Nanobody mutations against ribosomal protein uL29

The target was the large ribosomal subunit protein uL29 from Saprospira.

Target sequence: MDKIKATSMTDEQLREALEQAETALHEMVYQHNVSALARPSDLKLARKNIARIKTELRARELKQLEEAGDLKRDRIRARRKKK

Starting nanobody, numbered sequentially along the chain: QVQLVESGGGLVQVGGSLRLSCVVSGSISSAYIIGWYRQAPGKRREMVADIWNYFGTEYAGSVKGRFTISRDNAKKTSYLQMNNVKPEDTGVYYCRLYRKGNYWGQGTQVTVSS

This is the structural model for those sequences.
Amino acid sequence: MDKIKATSMTDEQLREALEQAETALHEMVYQHNVSALARPSDLKLARKNIARIKTELRARELKQLEEAGDLKRDRIRARRKKK
Amino acid sequence: QVQLVESGGGLVQVGGSLRLSCVVSGSISSAYIIGWYRQAPGKRREMVADIWNYFGTEYAGSVKGRFTISRDNAKKTSYLQMNNVKPEDTGVYYCRLYRKGNYWGQGTQVTVSS
């Protein structure tokens, strides 16, 4: 499993990648529990990729909320200047 | 229901090439892991290759540099390009899909002959 480059992906790609990474982690944990075949480094990388995706999605959400707040303030100013 | 149908198996000479296809049908998102496994007579099923949308590919050491896995999400199809095949590549090749459980195709036979 490769390290994800989350900053270069769209929101939709990140959500798909998150589901796929969580699916992979679930399978690796199952294989580790029943046969001890999963490598600890693969488990660790899967967890890190999930964290990277969640962090990037949260950062984008906070940026969108900040921009929405700015737009809301601009509309309030425009309405106050109305006759 | 998800269904997997493999095709492209057959007889191939040592050093030759063969391309396997796996078509995924049914209602499923593109957020699944797809791979190829193989089983030789009298042996356990073993991983050949896995492919991810966003995390690259993985190969068994015995096929690295000779086999290439790919996927076309629009056609819901995975391909296994087998080059420079060896007698030890003989077996039934299975498409595997993992998403909240394992789904397997019925397999396609690949036979490498001299």

All structures and binding effects described here were computed, not measured.

1. The first design changed the binder's Ile33 to Val in CDR1 and Arg96 to Glu in CDR3, and ranked worse than the starting sequence, which remained the working design. Ile33 had packed against the target's helical Thr23 and Ala24, and Arg96 had formed a salt bridge with target Glu27. The mutant could not be placed reliably. A shorter side chain or charge repulsion could have been responsible.

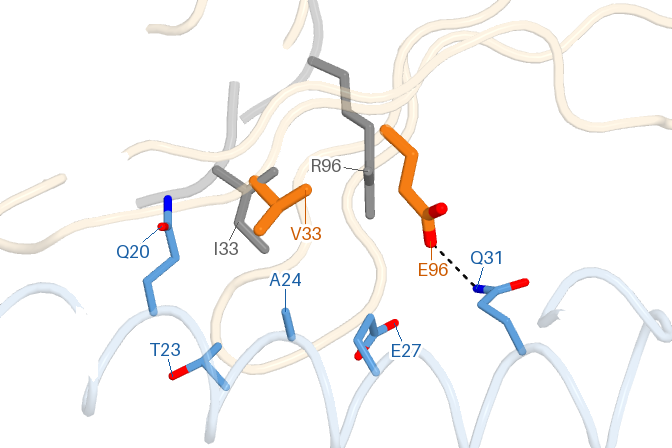
Ile33 to Val and Arg96 to Glu near target Thr23, Ala24 and Glu27, with old side chains gray, new ones orange and target residues blue. The close-ups each come from a single predicted structure, whose polar contacts are dashed; the text counts only contacts that most of the models share.

2. Tyr54 to Ile in CDR2, together with Arg96 to Ile, came out behind in the prediction. Tyr54 had lain against target Met9, Gln13, Glu16 and Ala17 and hydrogen-bonded to Glu16. Isoleucine could reproduce neither that side-chain bond nor the Arg96 salt bridge, and the binding geometry became uncertain.

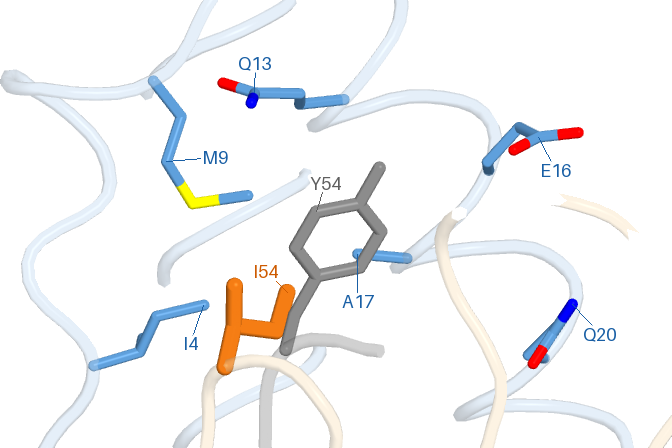
Tyr54 to Ile beside target Met9, Gln13, Glu16 and Ala17.

3. Ser30 to Ala in CDR1 left the ranking essentially unchanged and was not kept. The serine had hydrogen-bonded to target Glu16, whereas alanine only grazed Glu16 and Gln20. That bond appeared dispensable.

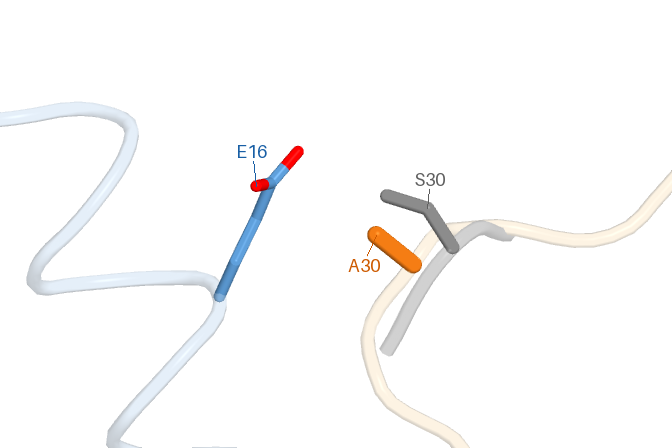
Ser30 to Ala next to target Glu16.

4. With Phe55 to Met in CDR2, the design came out level and was set aside. Methionine retained the packing against target Met1, Ile4, Ala17, Gln20, Ala21 and Asn49, and the backbone hydrogen bond with Asp2. The binder's Asn53 gained contacts with target Glu16 and Gln20. The site seemed to accept a large hydrophobic side chain without requiring a ring.

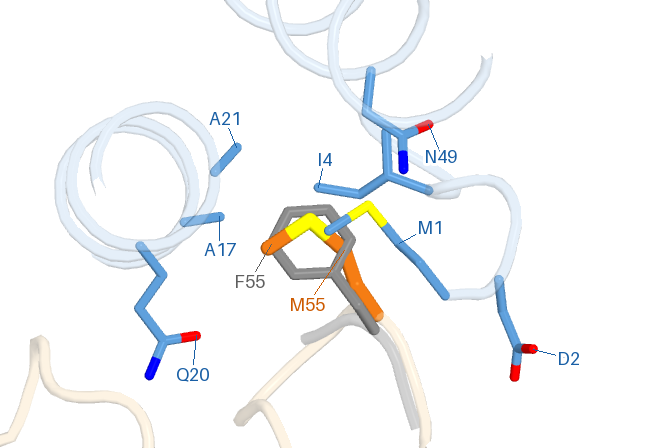
Phe55 to Met among target Met1, Ile4, Ala17, Gln20, Ala21 and Asn49.

5. Tyr54 to Ile alone was predicted to weaken binding. No dependable pose emerged, so this mutation could by itself account for the result of design 2. A branched aliphatic group probably could not replace the broad ring on target Met9, Gln13 and Ala17, or the hydrogen bond to Glu16.

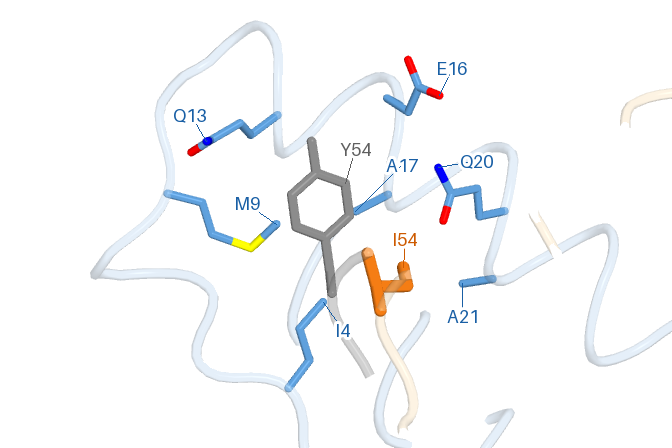
Tyr54 to Ile with target Met9, Gln13, Glu16 and Ala17.

6. Ser29 to Thr in CDR1 and Gly56 to Phe in CDR2 made the nanobody less likely to bind, by the model. The original residues had only brushed target Glu19 and Asp2, respectively, and the mutant's placement was unresolved. Such faint contacts did not explain the loss, although replacing glycine might have strained or crowded the loop.

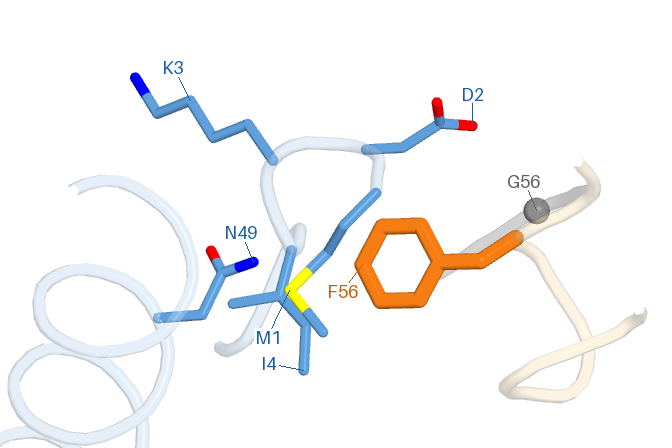
Gly56 to Phe, laid onto the earlier design's pose, near target Met1, Asp2 and Lys3.

7. Arg99 to Glu in CDR3 made no appreciable difference to the ranking and was not adopted. The salt bridge with target Glu19 disappeared, leaving a glancing contact with Thr23. Since even charge reversal was tolerated, this ion pair probably contributed little.

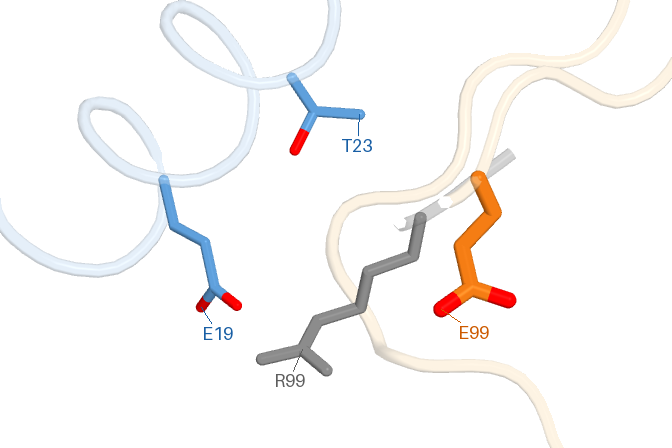
Arg99 to Glu near target Glu19 and Thr23.

8. Arg96 to Ser ranked about the same as the working design, which stayed in place. Serine was too short and uncharged to keep the salt bridge with target Glu27. The ranking suggested that the bridge was not essential, but an uncertain pose left that conclusion tentative.

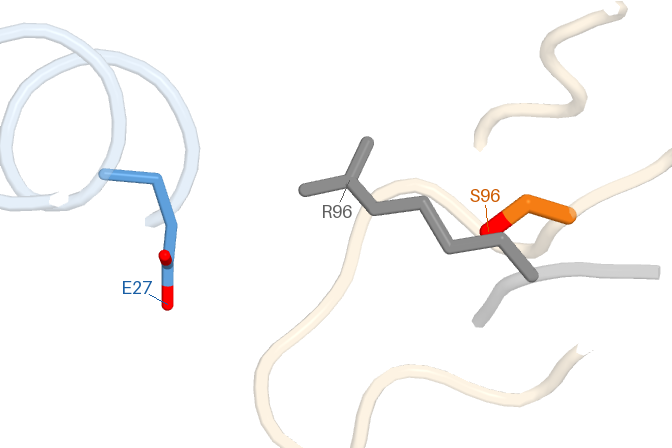
Arg96 to Ser opposite target Glu27.

9. A design combining Tyr54 to Met with Phe55 to Met was predicted to bind more weakly. It had no trustworthy pose to compare with the extensive packing of the two rings. Because Met55 alone had been tolerated, suspicion fell on the loss of Tyr54 and its hydrogen bond to target Glu16, though the mutations might have interacted.

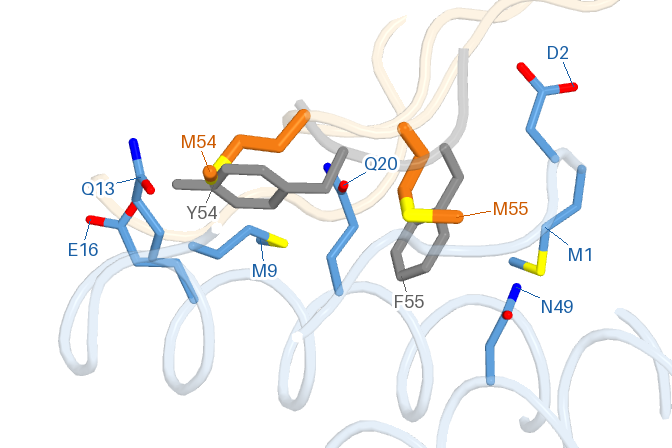
Tyr54 to Met and Phe55 to Met, laid onto the earlier design's pose, near target Met1, Met9, Glu16 and Gln20.

10. Tyr32 to Phe in CDR1, paired with Tyr98 to Pro in CDR3, ranked worse. Tyr32 had bonded to target Gln20 through its backbone, which phenylalanine could in principle also do. Tyr98 had packed on target Thr23 and Glu27 and hydrogen-bonded to His26. Proline might have lost that packing or distorted CDR3, but the complex was poorly defined and neither mutation was tested alone.

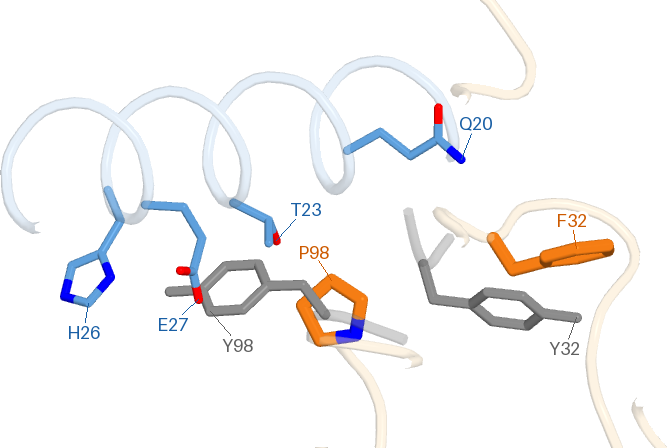
Tyr32 to Phe and Tyr98 to Pro near target Gln20, Thr23, His26 and Glu27.

11. Arg99 to Ala and Lys100 to Arg, both in CDR3, left predicted binding much as it was and were not retained. Arg100 took over the salt bridge with target Glu19, whereas Lys100 had merely skimmed Thr23, as Ala99 now did. The binder's Asn102 gained a hydrogen bond to target Glu27, and Tyr98 lost its packing on Thr23.

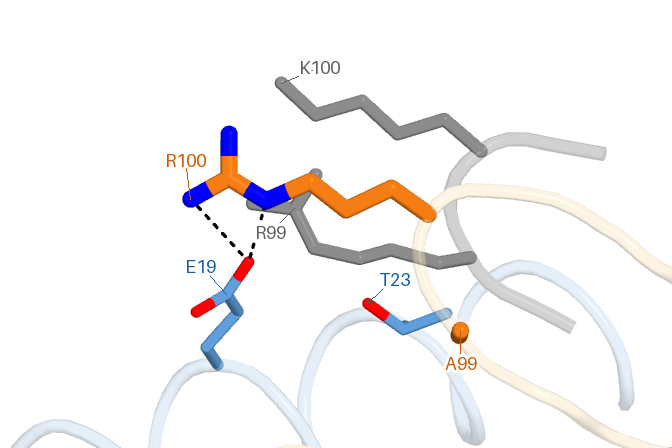
Arg99 to Ala and Lys100 to Arg beside target Glu19 and Thr23.

12. Ala31 to Pro in CDR1 ranked far better and became the working design. Alanine had packed only on target Glu19, while proline covered Glu16, Glu19 and Gln20, spanning a turn of the helix. The binder's Asn53 added packing and a hydrogen bond with Gln20, although Ile33 lost contact with Ala24. The proline ring probably supplied a better-fitting surface and may also have stiffened the loop.

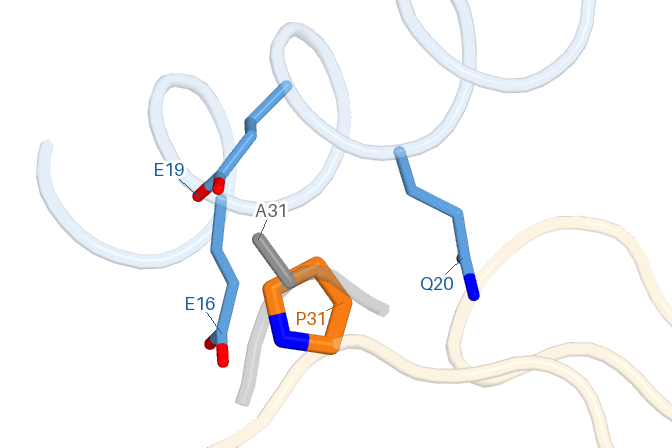
Ala31 to Pro against target Glu16, Glu19 and Gln20.

13. Trp52 to Tyr in CDR2 and Tyr98 to Leu came out ahead in the prediction, and both were carried forward. Tyr52 kept the tryptophan's contacts with target Met1 and Gln20 but gave up Ala24 and Met28, and the binder's Ile33 regained Ala24. Leu98 still packed on target Thr23 and Glu27, without the tyrosine's hydrogen bond to the Thr23 backbone. Smaller side chains may have seated more comfortably, but their separate effects were unknown.

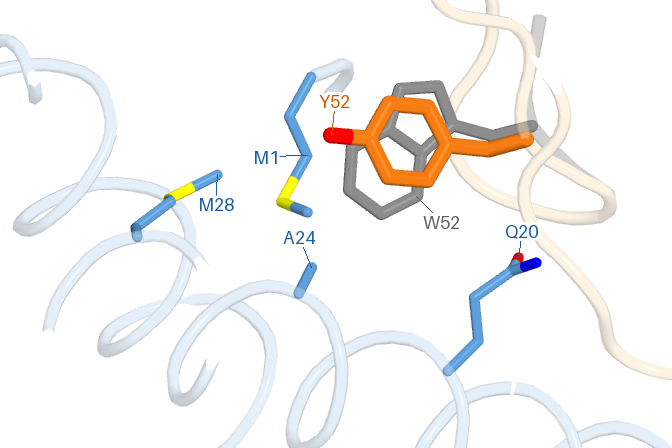
Trp52 to Tyr near target Met1, Gln20, Ala24 and Met28.

14. For Arg99 to Asn the ranking held steady, and the mutation was dropped. The salt bridge with target Glu19 and a backbone hydrogen bond to Thr23 gave way to a marginal contact with Thr23. At target Glu27, the binder's Arg96 recovered its salt bridge while Asn102 lost its hydrogen bond. Position 99 again appeared permissive.

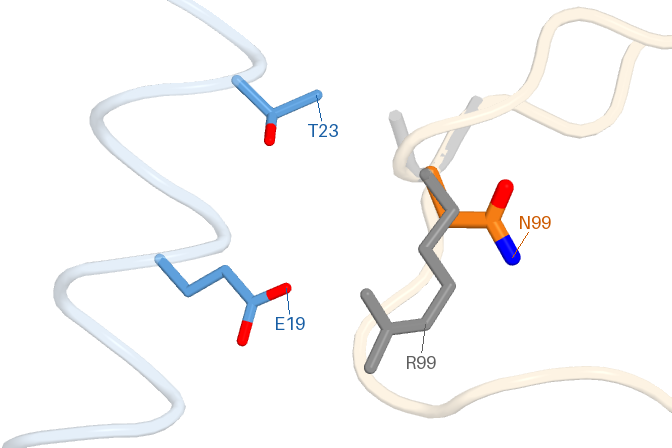
Arg99 to Asn beside target Glu19 and Thr23.

15. Tyr32 to Lys with Asn53 to Ser in CDR2 was predicted to weaken binding greatly. Both positions kept their hydrogen bonds to target Gln20, but serine lacked the asparagine's packing on it, and the binder's Ser30 lost its bond to Glu16. These small changes did not fully explain the drop. The ring at position 32 may have helped shape CDR1.

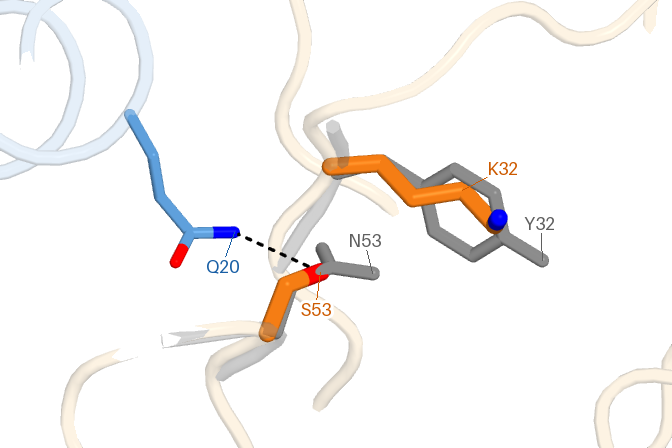
Tyr32 to Lys and Asn53 to Ser around target Gln20.

16. The design with Tyr32 to Ile and Phe55 to Lys came out far behind in the prediction. It settled into no clear pose. Phe55 had occupied a largely nonpolar site including target Met1, Ile4, Ala17, Ala21 and Ile53, where burying a charge would probably be costly. The replacement of Tyr32, whose backbone had bonded to target Gln20, could also have contributed.

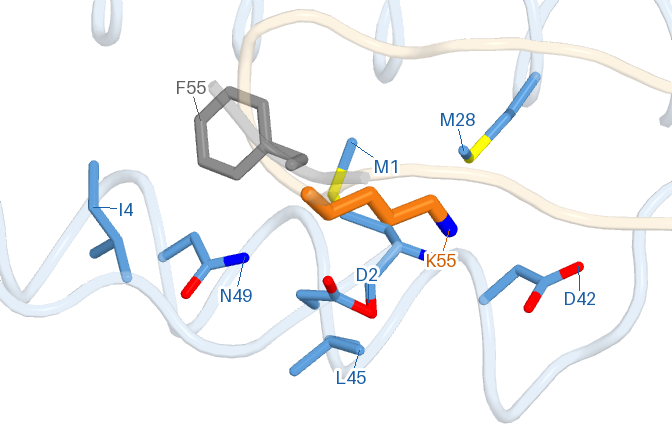
Phe55 to Lys, laid onto the earlier design's pose, near target Met1, Ile4, Leu45 and Asn49.

17. Reverting Pro31 to Ala and Tyr52 to Trp ranked far worse. Position 31 again packed on target Glu19 alone, while tryptophan regained Ala24. The binder also lost hydrogen bonds from the Tyr54 backbone to target Gln20 and from Asn102 to Glu27. Given design 12, removal of the proline was the likelier main cause.

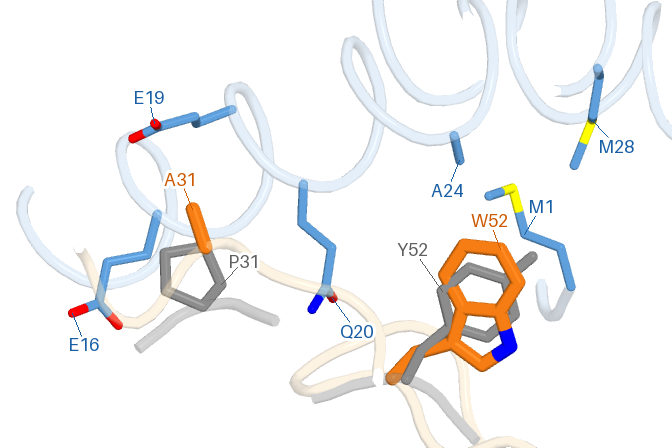
Pro31 to Ala and Tyr52 to Trp near target Met1, Glu16, Glu19, Gln20 and Ala24.

18. Glu58 to Arg in CDR2 and Arg99 to Ser were predicted to strengthen binding, and both entered the working design. Glu58 had hydrogen-bonded to the target's Met1 backbone but sat close to the like-charged Asp42, whereas arginine packed on Met28 and Asp42. Ser99 gave up the arginine's bonds to target Glu19 and Thr23 and made no lasting contact. The binder's Thr57 gained a backbone bond with Met1 and Tyr52 reached Ala24, although Asn102 lost Glu27 and framework Lys64 approached the similarly charged target Arg39. Earlier neutral results at position 99 suggested relief of repulsion at position 58 as the cause, but no design isolated it.

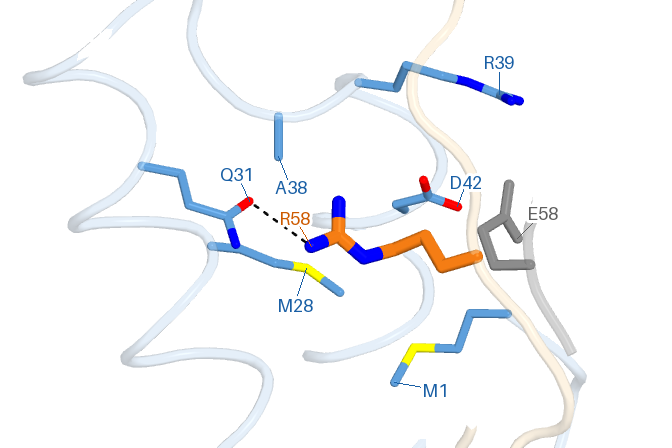
Glu58 to Arg near target Met1, Met28, Arg39 and Asp42.

The best design overall was design 18, carrying Pro31, Tyr52, Arg58, Leu98 and Ser99. It ranked far better than the start, and its interface was predicted with confidence.

Final sequence: QVQLVESGGGLVQVGGSLRLSCVVSGSISSPYIIGWYRQAPGKRREMVADIYNYFGTRYAGSVKGRFTISRDNAKKTSYLQMNNVKPEDTGVYYCRLLSKGNYWGQGTQVTVSS

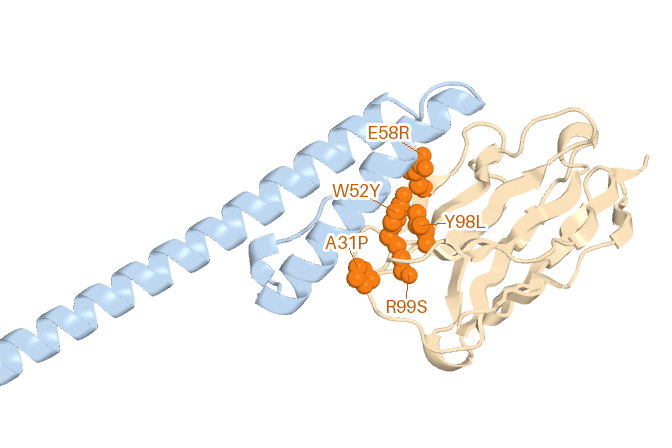
The final complex, with the target pale blue, the binder pale orange and side chains that differ from the start as orange spheres.

The predictions favored a binder whose CDR1 and CDR2 fitted closely around the target helix at Glu16 to Ala24 and the neighboring N-terminal residues. Proline at binder position 31 gave the clearest single gain. Position 54 favored tyrosine, with its ring and its hydrogen bond to target Glu16, and position 55 accepted a large hydrophobic residue, phenylalanine or methionine. Tyr32, Ile33 and Asn53 were best retained around target Gln20, although they were changed only in pairs. Tyr52 with Leu98, and Arg58 with Ser99, were favored as combinations.

The Ser30 hydrogen bond and the Arg99 salt bridge mattered little in the predictions, and the need for Arg96 remained uncertain. The clearest changes to avoid were replacing Tyr54 with isoleucine and giving up Pro31. Evidence from paired mutations also argued against Met54, Lys55, Phe56, Pro98 and an acidic residue facing target Glu27 or Asp42.